Fitting a nanobody to a mycobacterial molybdenum cofactor guanylyltransferase

This site poses a mixed chemical problem. A binder must cover an exposed loop bearing leucine, alanine and proline, pair with acidic side chains on nearby helices, and accommodate a proline-rich stretch near the C terminus. The target is molybdenum cofactor guanylyltransferase from Mycobacterium sp., and the binder is a 118-residue nanobody, numbered sequentially. All structures and binding effects here are computed, not measured.

Target sequence: MAAGKPASLAGVVLAGGASPWQGREKAMKQVPGSLAPMTMVEHAVSVVGERCQPVFVVASPGQSLPELPAQVVRDDVRGHGVLSAISRGLHAAAEAGATWAFLCSVDAAVLTVDVIDAVAARAAEVDADIVLPWDGSNHYLAAVYRTELAGQVDDLVAAGERNLPALIDRVDSQRVVISDSRPPADAKPTSGLRSLLGIGR

Starting nanobody: QVQLVEYGGGSVQAGGYLRLSCVASGSTRRPLVMGWYRQAPGKERELVASITSIGMTYYADSVKGRFTISRDNAKNTVYLQMNSLKPEDTAVYYCAASYDSLPDSAYWGQGTQVTVSS

Predicted starting complex, target first:
Amino acid sequence: MAAGKPASLAGVVLAGGASPWQGREKAMKQVPGSLAPMTMVEHAVSVVGERCQPVFVVASPGQSLPELPAQVVRDDVRGHGVLSAISRGLHAAAEAGATWAFLCSVDAAVLTVDVIDAVAARAAEVDADIVLPWDGSNHYLAAVYRTELAGQVDDLVAAGERNLPALIDRVDSQRVVISDSRPPADAKPTSGLRSLLGIGR
Amino acid sequence: QVQLVEYGGGSVQAGGYLRLSCVASGSTRRPLVMGWYRQAPGKERELVASITSIGMTYYADSVKGRFTISRDNAKNTVYLQMNSLKPEDTAVYYCAASYDSLPDSAYWGQGTQVTVSS
């Protein structure tokens, strides 16, 4: 059934990664200074779940995860890089009926609800494949992706590609300038939104 | 300015119950995490329970099975149902809220006294 307007934004949290620091998974690390004793994956699911439904967590085979209010899907083959995990997550989101997914790693530095709002709002305004925040760096692992990209990602993986630049070179990306990733909780919404969206270019 | 106001503290006998509530106001955003901490005289402040806006809950071992945290996102209100109270639960209970995960970004209420007598 086709939606008359965007129904919901699916969420994809990449919990399994080829981390260079061996013997410890980033997803299970505690978030320092949090009011809740959360792991990084729990924090990511909390933030993503504020705006995204359903939420999928893409895990490596056999990866230990806490109980999450999210659907855990597993990447079948270890060592296929981030593109395989992205494909798995975009397929899950597409199968759930979403045309867009907010996709992030558990350690994305810019992961806030305000950033999700900014990239989602921009995605509704432009005809792009990926909409990502930019603060002097591109944050492709904290960005909104068209779920139909899953097929292109599959083709890249089948061709032996493992890393994100291979996908980026083939798709249309749109940046949203973020100059301050977190406004104060009592900040006026228009001032924070202007800074986040880069209004006044 | 963000403000947190606690309600529902008081005195009860051991085995009794109390329900605390806390209302967060002064922001157009809802808190990502709300929770309850407590501090007894001469002790450090400790987590009692916390809850995320999507309903994930965390409890101190000392209160599991006796206390239940819940929240109403429409009202930016967190509740703590405290059952089977023990004298060891006597403390000032503080409401806390965070709108992100960054350190030192939490807002705190003034606290409400809970006293459990034998």
């Amino acid at each position: 059934m086709a939606a008359g307007k965007p129904a919901s934004l699916a969420g994809v949290v990449l919990a399994g990664g080829a981390s260079p620091w061996q013997g410890r998974e980033k997803a299970m690390k505690q978030v320092p200074g949090s009011l809740a004793p959360m792991t990084m994956v729990e924090h990511a699911v909390s933030v993503v779940g504020e705006r995204c439904q359903p939420v999928f967590v893409v895990a490596s085979p056999g990866q230990s995860l806490p109980e999450l209010p999210a659907q855990v899907v597993r990447d079948d083959v270890r060592g296929h890089g981030v593109l395989s995990a992205i494909s798995r997550g975009l397929h899950a989101a597409a199968e759930a009926g979403a045309t867009w997914a907010f996709l992030c790693s558990v350690d994305a530095a810019v992961l806030t609800v305000d950033v999700i709002d900014a990239v989602a709002a921009r995605a509704a305004e432009v005809d792009a494949d990926i909409v990502l925040p930019w603060d002097g760096s591109n944050h492709y692992l904290a960005a909104v992706y068209r779920t139909e990209l899953a097929g292109q990602v599959d083709d890249l993986v089948a061709a032996g590609e493992r890393n994100l630049p291979a996908l980026i070179d083939r798709v249309d990306s749109q940046r949203v300038v973020i100059s301050d990733s977190r406004p104060p909780a009592d900040a006026k919404p228009t001032s924070g939104l202007r800074s986040l969206l880069g209004i006044g270019r | 300015q963000v403000q947190l106001v606690e309600y529902g503290g008081g005195s009860v006998q051991a085995g009794g119950y109390l329900r605390l509530s806390c209302v967060a106001s002064g922001s157009t955003r809802r808190p990502l995490v709300m929770g309850w901490y407590r501090q007894a005289p001469g002790k450090e402040r400790e987590l009692v329970a916390s809850i995320t806006s999507i309903g994930m809950t965390y409890y101190a071992d000392s209160v599991k099975g006796r206390f239940t945290i819940s929240r109403d996102n429409a009202k930016n209100t967190v509740y703590l149902q405290m059952n089977s109270l023990k004298p060891e639960d006597t403390a000032v209970y503080y409401c806390a809220a965070s709108y992100d995960s960054l350190p030192d970004s939490a807002y705190w209420g003034q606290g409400t006294q809970v006293t459990v007598s034998s």

Initially, the binder's Val33, Tyr37, Ala96 and Trp108 gather around target Leu35, while its Arg29 and Arg30 form salt bridges with target Asp114 and Glu50, respectively. Each step modifies the incumbent, the best design so far.

Step 1 is S50N in CDR2, where the serine rests against target Ala36. Scoring places it far below the incumbent in predicted binding. No reliable pose emerges, perhaps because the larger amide does not fit against the loop.

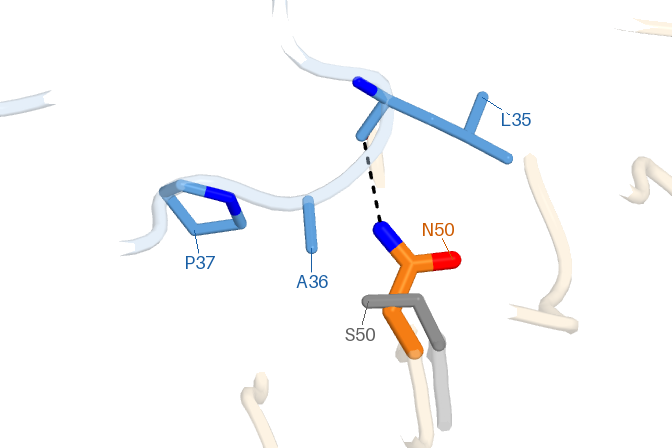
S50N beside target Leu35, Ala36 and Pro37, with the old side chain gray, the new one orange and target residues blue. The close-ups each come from a single predicted structure, whose polar contacts are dashed; the text goes by what most predictions agree on, which may be fewer bonds.

Step 2 pairs S50L, again opposite target Ala36, with D100E in CDR3, where the aspartate grazes target Arg182. Predicted binding is weaker. Leu50 reaches target Leu35 as well as Ala36, while Glu100 finds no lasting partner. The added nonpolar contact brings no net benefit, though either replacement could be responsible.

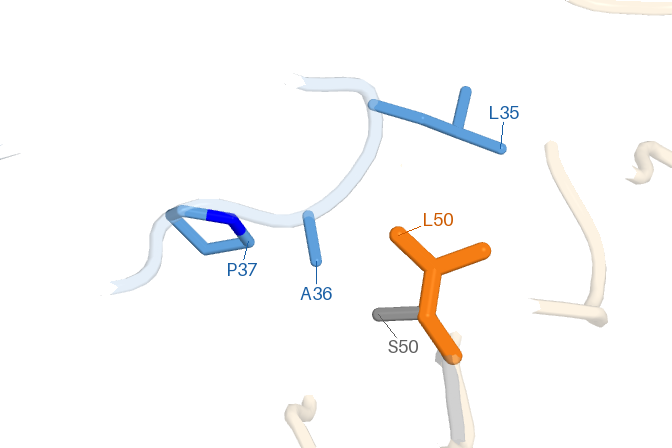
S50L beside target Leu35, Ala36 and Pro37.

Step 3 combines S27N, S53R and P103K. Ser27 in CDR1 hydrogen-bonds to the target's Ala185 backbone, Ser53 in CDR2 to target Glu50, and Pro103 in CDR3 skims target Pro32 and Gly33. The computed call is strongly unfavorable. The complex cannot be placed with confidence, and the cause cannot be assigned to one replacement.

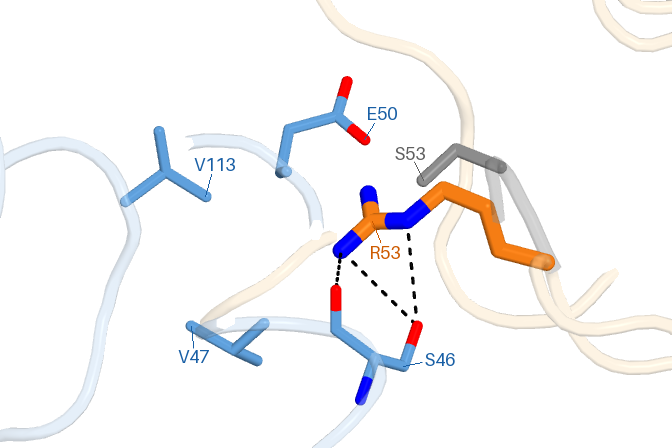
S53R near target Ser46, Val47, Glu50 and Val113.

Step 4 is S105R, at a CDR3 serine with no stable target contact. Scoring puts its predicted binding above the incumbent's, and it is carried forward. Arg105 only brushes target Lys188, but the pose shifts. Binder Tyr58 gains a hydrogen bond to target Glu42, and binder Asp100 engages target Thr112 and the Val113 backbone, while binder Ser101 releases target His43. The gain may come from this reseating.

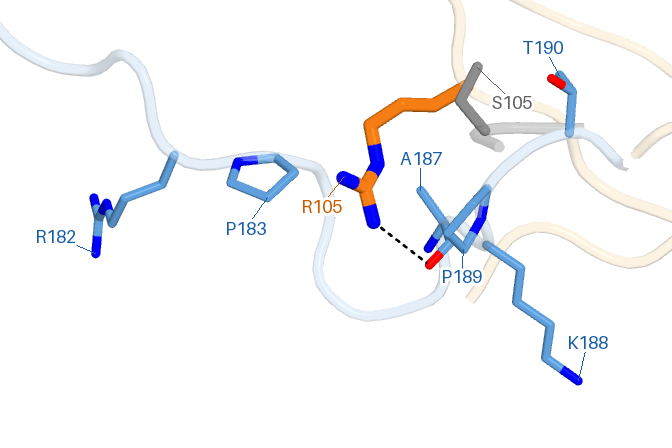
S105R near target Arg182, Pro183 and Ala187 through Thr190.

Step 5 joins Y99F and A106K in CDR3. Tyr99 by now has no persistent contact, and Ala106 lies against target Leu35. Modelled binding is stronger, so this becomes the incumbent. Lys106 keeps the Leu35 contact and hydrogen-bonds to the target's Gly33 backbone. Phe99 remains unengaged, and binder Tyr107 leaves target Asp186 and Ala187. The new bond may help, but neither replacement is isolated.

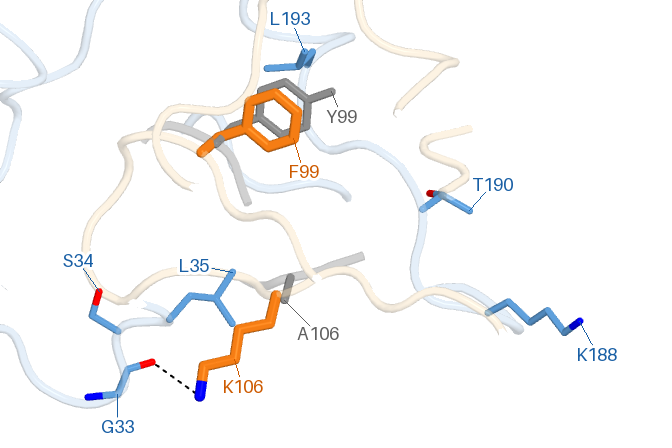
A106K and Y99F, with target Gly33, Ser34, Leu35 and Lys188.

Step 6 makes S101G, P103I and R105S in CDR3. Ser101 lightly touches target Thr112 and Ser181, Pro103 grazes target Arg182, and Arg105 now lies on target Pro183 and Pro189. The prediction is strongly unfavorable. In a shifted pose, Gly101 and Ile103 make backbone hydrogen bonds to the target's Gly33 to Leu35 stretch, but Ser105 is unengaged. Binder Ser50 and Ala96 lose target Ala36 and Leu35, suggesting that the new bonds cost established packing.

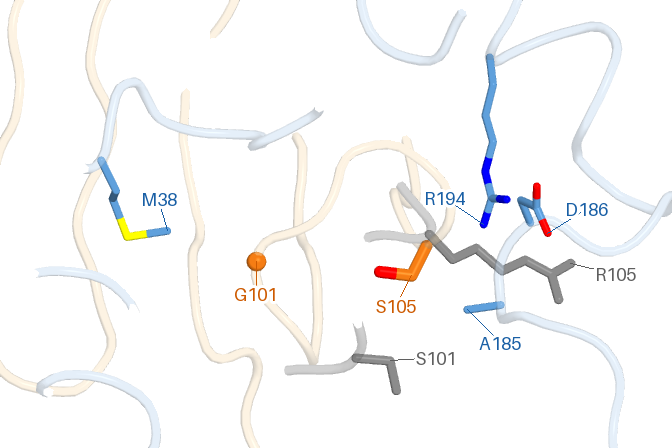
S101G and R105S, with target Met38, Ala185, Asp186 and Arg194.

Step 7 takes P103I alone, replacing the proline at the edge of target Arg182. It falls below the incumbent in predicted binding. Ile103 finds no regular partner, the pose moves, and binder Asp100 loses its backbone hydrogen bond to target His43. Proline may help hold this version of CDR3 in shape.

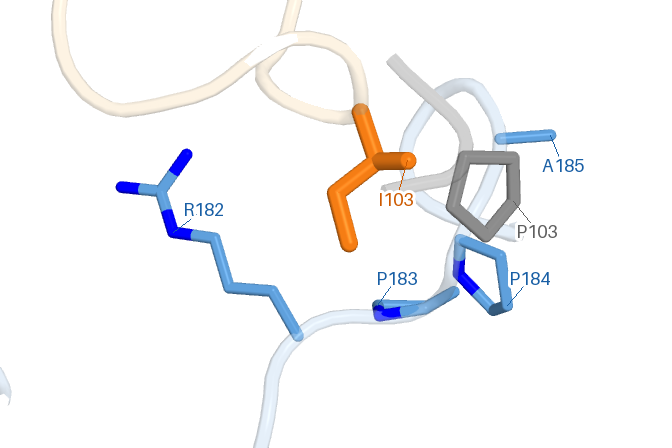
P103I near target Arg182 through Ala185.

Step 8 combines S50N, M56Q and L102Q. Ser50 meets target Ala36, Met56 in CDR2 covers target Glu42 and Pro69, and Leu102 in CDR3 contacts target Met40 and His43. Expected binding is far weaker, with no trustworthy pose. S50N does this alone, so little is learned about the glutamines.

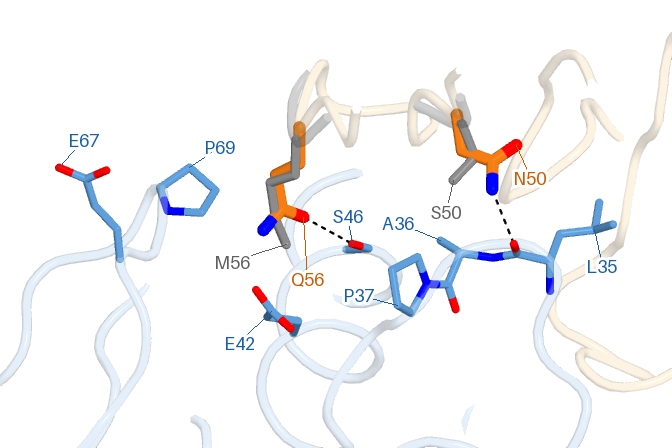
M56Q and S50N, with target Leu35 through Pro37, Glu42 and Pro69.

Step 9 brings L102F, D104E and R105S into CDR3. Leu102 rests on target Met40 and His43, Asp104 skims target Ser34 and Leu35, and Arg105 covers target Pro183 and Pro189. The computed call is about neutral, and the incumbent stays. Phe102 and Ser105 hold no contacts, Glu104 remains marginal, and binder Val33 gains target Ala36. The contacts do not explain why the losses cost so little.

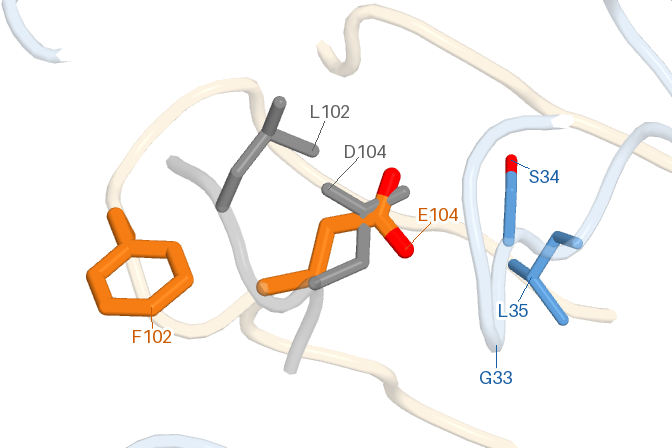
L102F and D104E, with target Gly33, Ser34 and Leu35.

Step 10 pairs S53F with F99Y. Ser53 hydrogen-bonds to target Glu50, while Phe99 has no fixed partner. Scoring predicts binding far below the incumbent's. Tyr99 stays free, and Phe53 lies against Glu50 without a hydrogen bond. Binder Arg30 also loses its salt bridge there, so the ring probably deprives that carboxylate of polar partners.

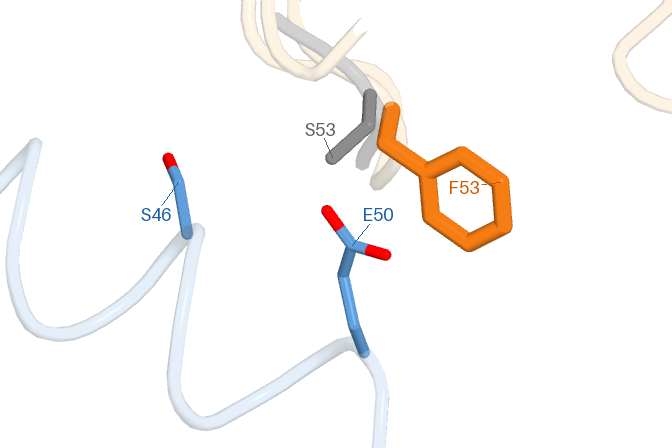
S53F beside target Ser46 and Glu50.

Step 11 makes R29F, Y58V and D100I. Arg29 in CDR1 pairs with target Asp114, and Tyr58 in CDR2 covers target Ala36 through Met38 and hydrogen-bonds to Glu42. Asp100 engages target His43, Thr112 and Val113. Predicted binding is much weaker, and the pose is unresolved. Each replacement removes a polar side chain, a plausible cause, though their shares are unknown.

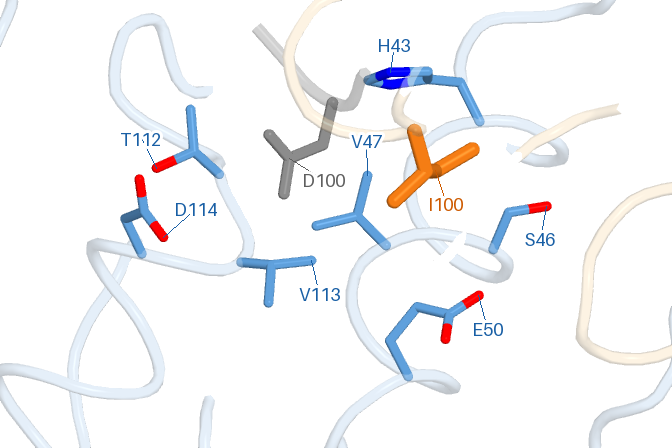
D100I near target His43 and Thr112 through Asp114.

Step 12 couples S101N with R105S. Ser101 is just within reach of target Thr112 and Ser181, and Arg105 rests on target Pro183 and Pro189. The modelled effect is unfavorable. Asn101 hydrogen-bonds to target Ser34 and touches His43, while Ser105 is idle. The pose shifts and binder Asp100 loses its hold on target His43, Thr112 and Val113, which may outweigh the gains.

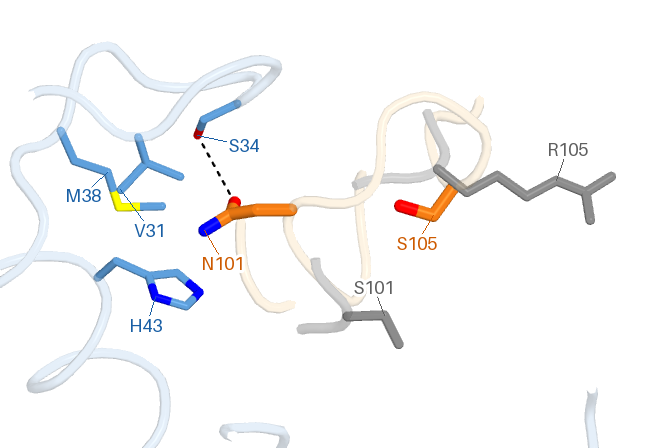
S101N and R105S, with target Val31, Ser34, Met38 and His43.

Step 13 combines V33Y, S50I and P103R. Val33 in CDR1 contacts target Leu35, Ser50 meets target Ala36, and Pro103 grazes target Arg182. Predicted binding lands far below the incumbent's. Tyr33 reaches target Met38, His43 and Ser46, Ile50 keeps Ala36, and Arg103 finds target Val31. However, binder Tyr37 loses its hydrogen bond to the target's Leu35 backbone, and binder Asp100 approaches the like-charged target Asp114. The added bulk probably forces a poorer seating.

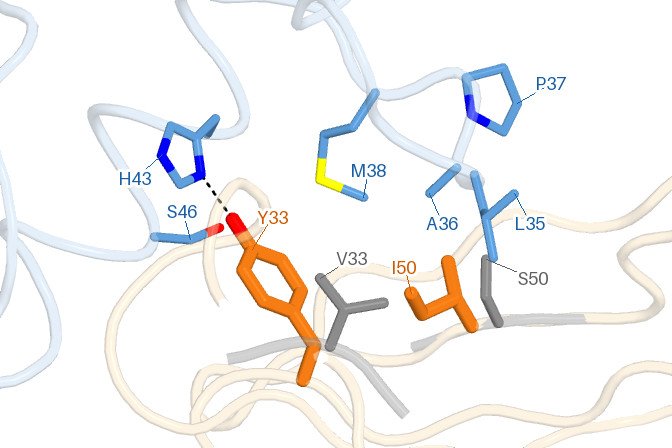
V33Y and S50I, with target Leu35 through Met38, His43 and Ser46.

Step 14 is S53R alone, replacing the hydroxyl bonded to target Glu50. Computed binding is far weaker, and no dependable pose appears. Despite its complementary charge, arginine may be too large here, as phenylalanine may be. This replacement could by itself account for step 3.

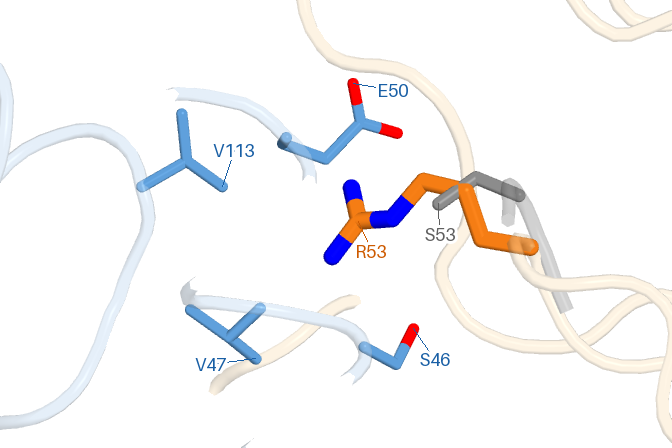
S53R with target Ser46, Val47, Glu50 and Val113.

Step 15 pairs T52S with D104S. Thr52 in CDR2 brushes target Met38 and Ser46, and Asp104 brushes target Ser34 and Leu35. The predicted effect is roughly neutral, leaving the incumbent in place. Ser52 stays peripheral, while Ser104 makes a backbone hydrogen bond with target Pro32 and touches Gly33. As the pose shifts, binder Ser50 and Tyr58 lose target Ala36, so gains and losses may cancel.

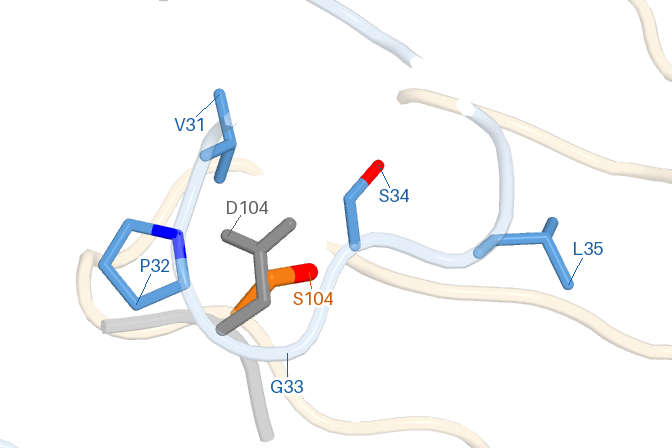
D104S beside target Val31 through Leu35.

Step 16 makes L102G, P103I and K106A. Leu102 contacts target Met40 and His43, Pro103 skims target Arg182, and Lys106 engages target Gly33 and Leu35. Scoring places the set above the incumbent in predicted binding, and all are kept. In a shifted pose, Gly102 grazes target Pro183 and Pro184, and Ile103 nestles against target Val31, Ser34 and Met38. Ala106 retains Leu35 and gains a backbone hydrogen bond with target Lys188, while binder Thr52 hydrogen-bonds to target Ser46. Since P103I alone is unfavorable, its companions may let the loop turn isoleucine toward this largely nonpolar patch.

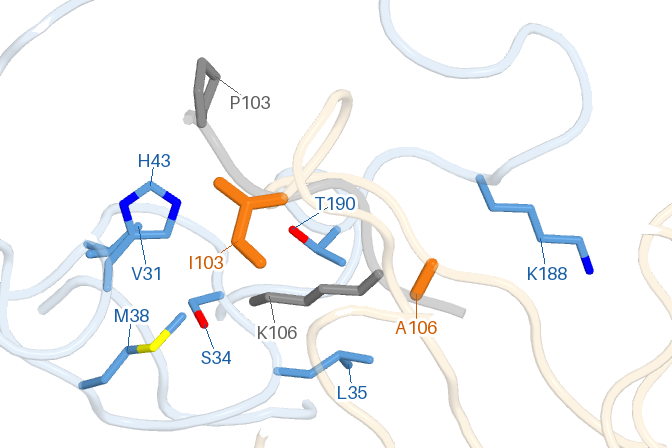
K106A and P103I, with target Val31, Ser34, Leu35, Met38 and Lys188.

Step 17 pairs D104E with R105S. Asp104 now touches target Gly33 and bonds through its backbone to target Thr190. Arg105 lies along target Pro183 and Ala187 through Pro189, hydrogen-bonding to the Ala187 backbone. Predicted binding is weaker. Neither new residue keeps a steady contact, and the pose moves. Both replacements were tolerated in step 9, so they probably cost more once these positions are well engaged.

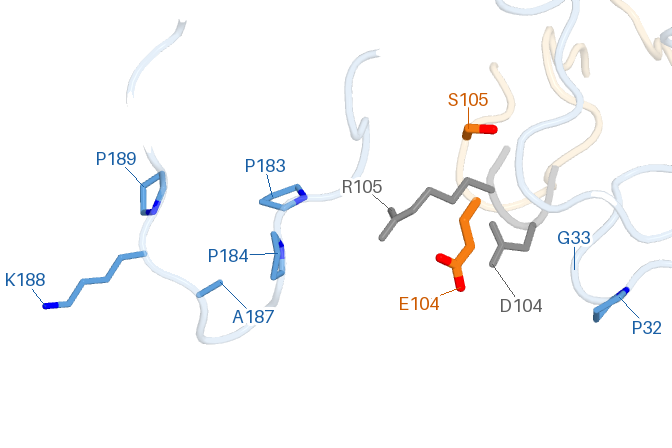
R105S and D104E, with target Gly33, Pro183 and Ala187 through Pro189.

The best design comes from step 16. It carries Y99F, L102G, P103I and S105R, with position 106 back to alanine. Its interface is modelled confidently, and its predicted binding is far better than the start's.

Final nanobody: QVQLVEYGGGSVQAGGYLRLSCVASGSTRRPLVMGWYRQAPGKERELVASITSIGMTYYADSVKGRFTISRDNAKNTVYLQMNSLKPEDTAVYYCAASFDSGIDRAYWGQGTQVTVSS

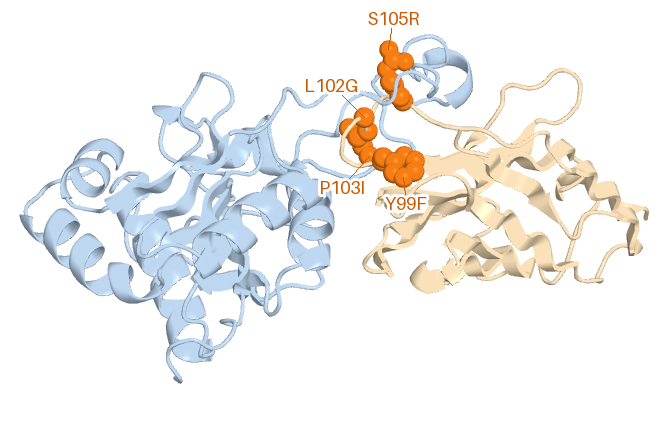
The final complex, with the target pale blue, the binder pale orange and side chains differing from the start as orange spheres.

The predictions favor a binder that encloses target Leu35 with its Val33, Tyr37, Ala96, Ala106 and Trp108, and covers the adjoining loop with its Tyr58. The target's acids suit polar partners: Arg29 for Asp114, Arg30 and Ser53 for Glu50, and Tyr58 for Glu42. In CDR3, they favor Asp100 against target Thr112 and Val113, Asp104 beside target Thr190, and a long arginine at 105 along the proline-rich stretch. Nonpolar Ile103 is favored only in company with Gly102 and Ala106.

Binder positions 50 and 53 appear to need small side chains, since every design enlarging either is predicted to bind less well. The predictions also argue against stripping the polar anchors together, and against adding contacts that displace the binder from target Leu35 and Ala36.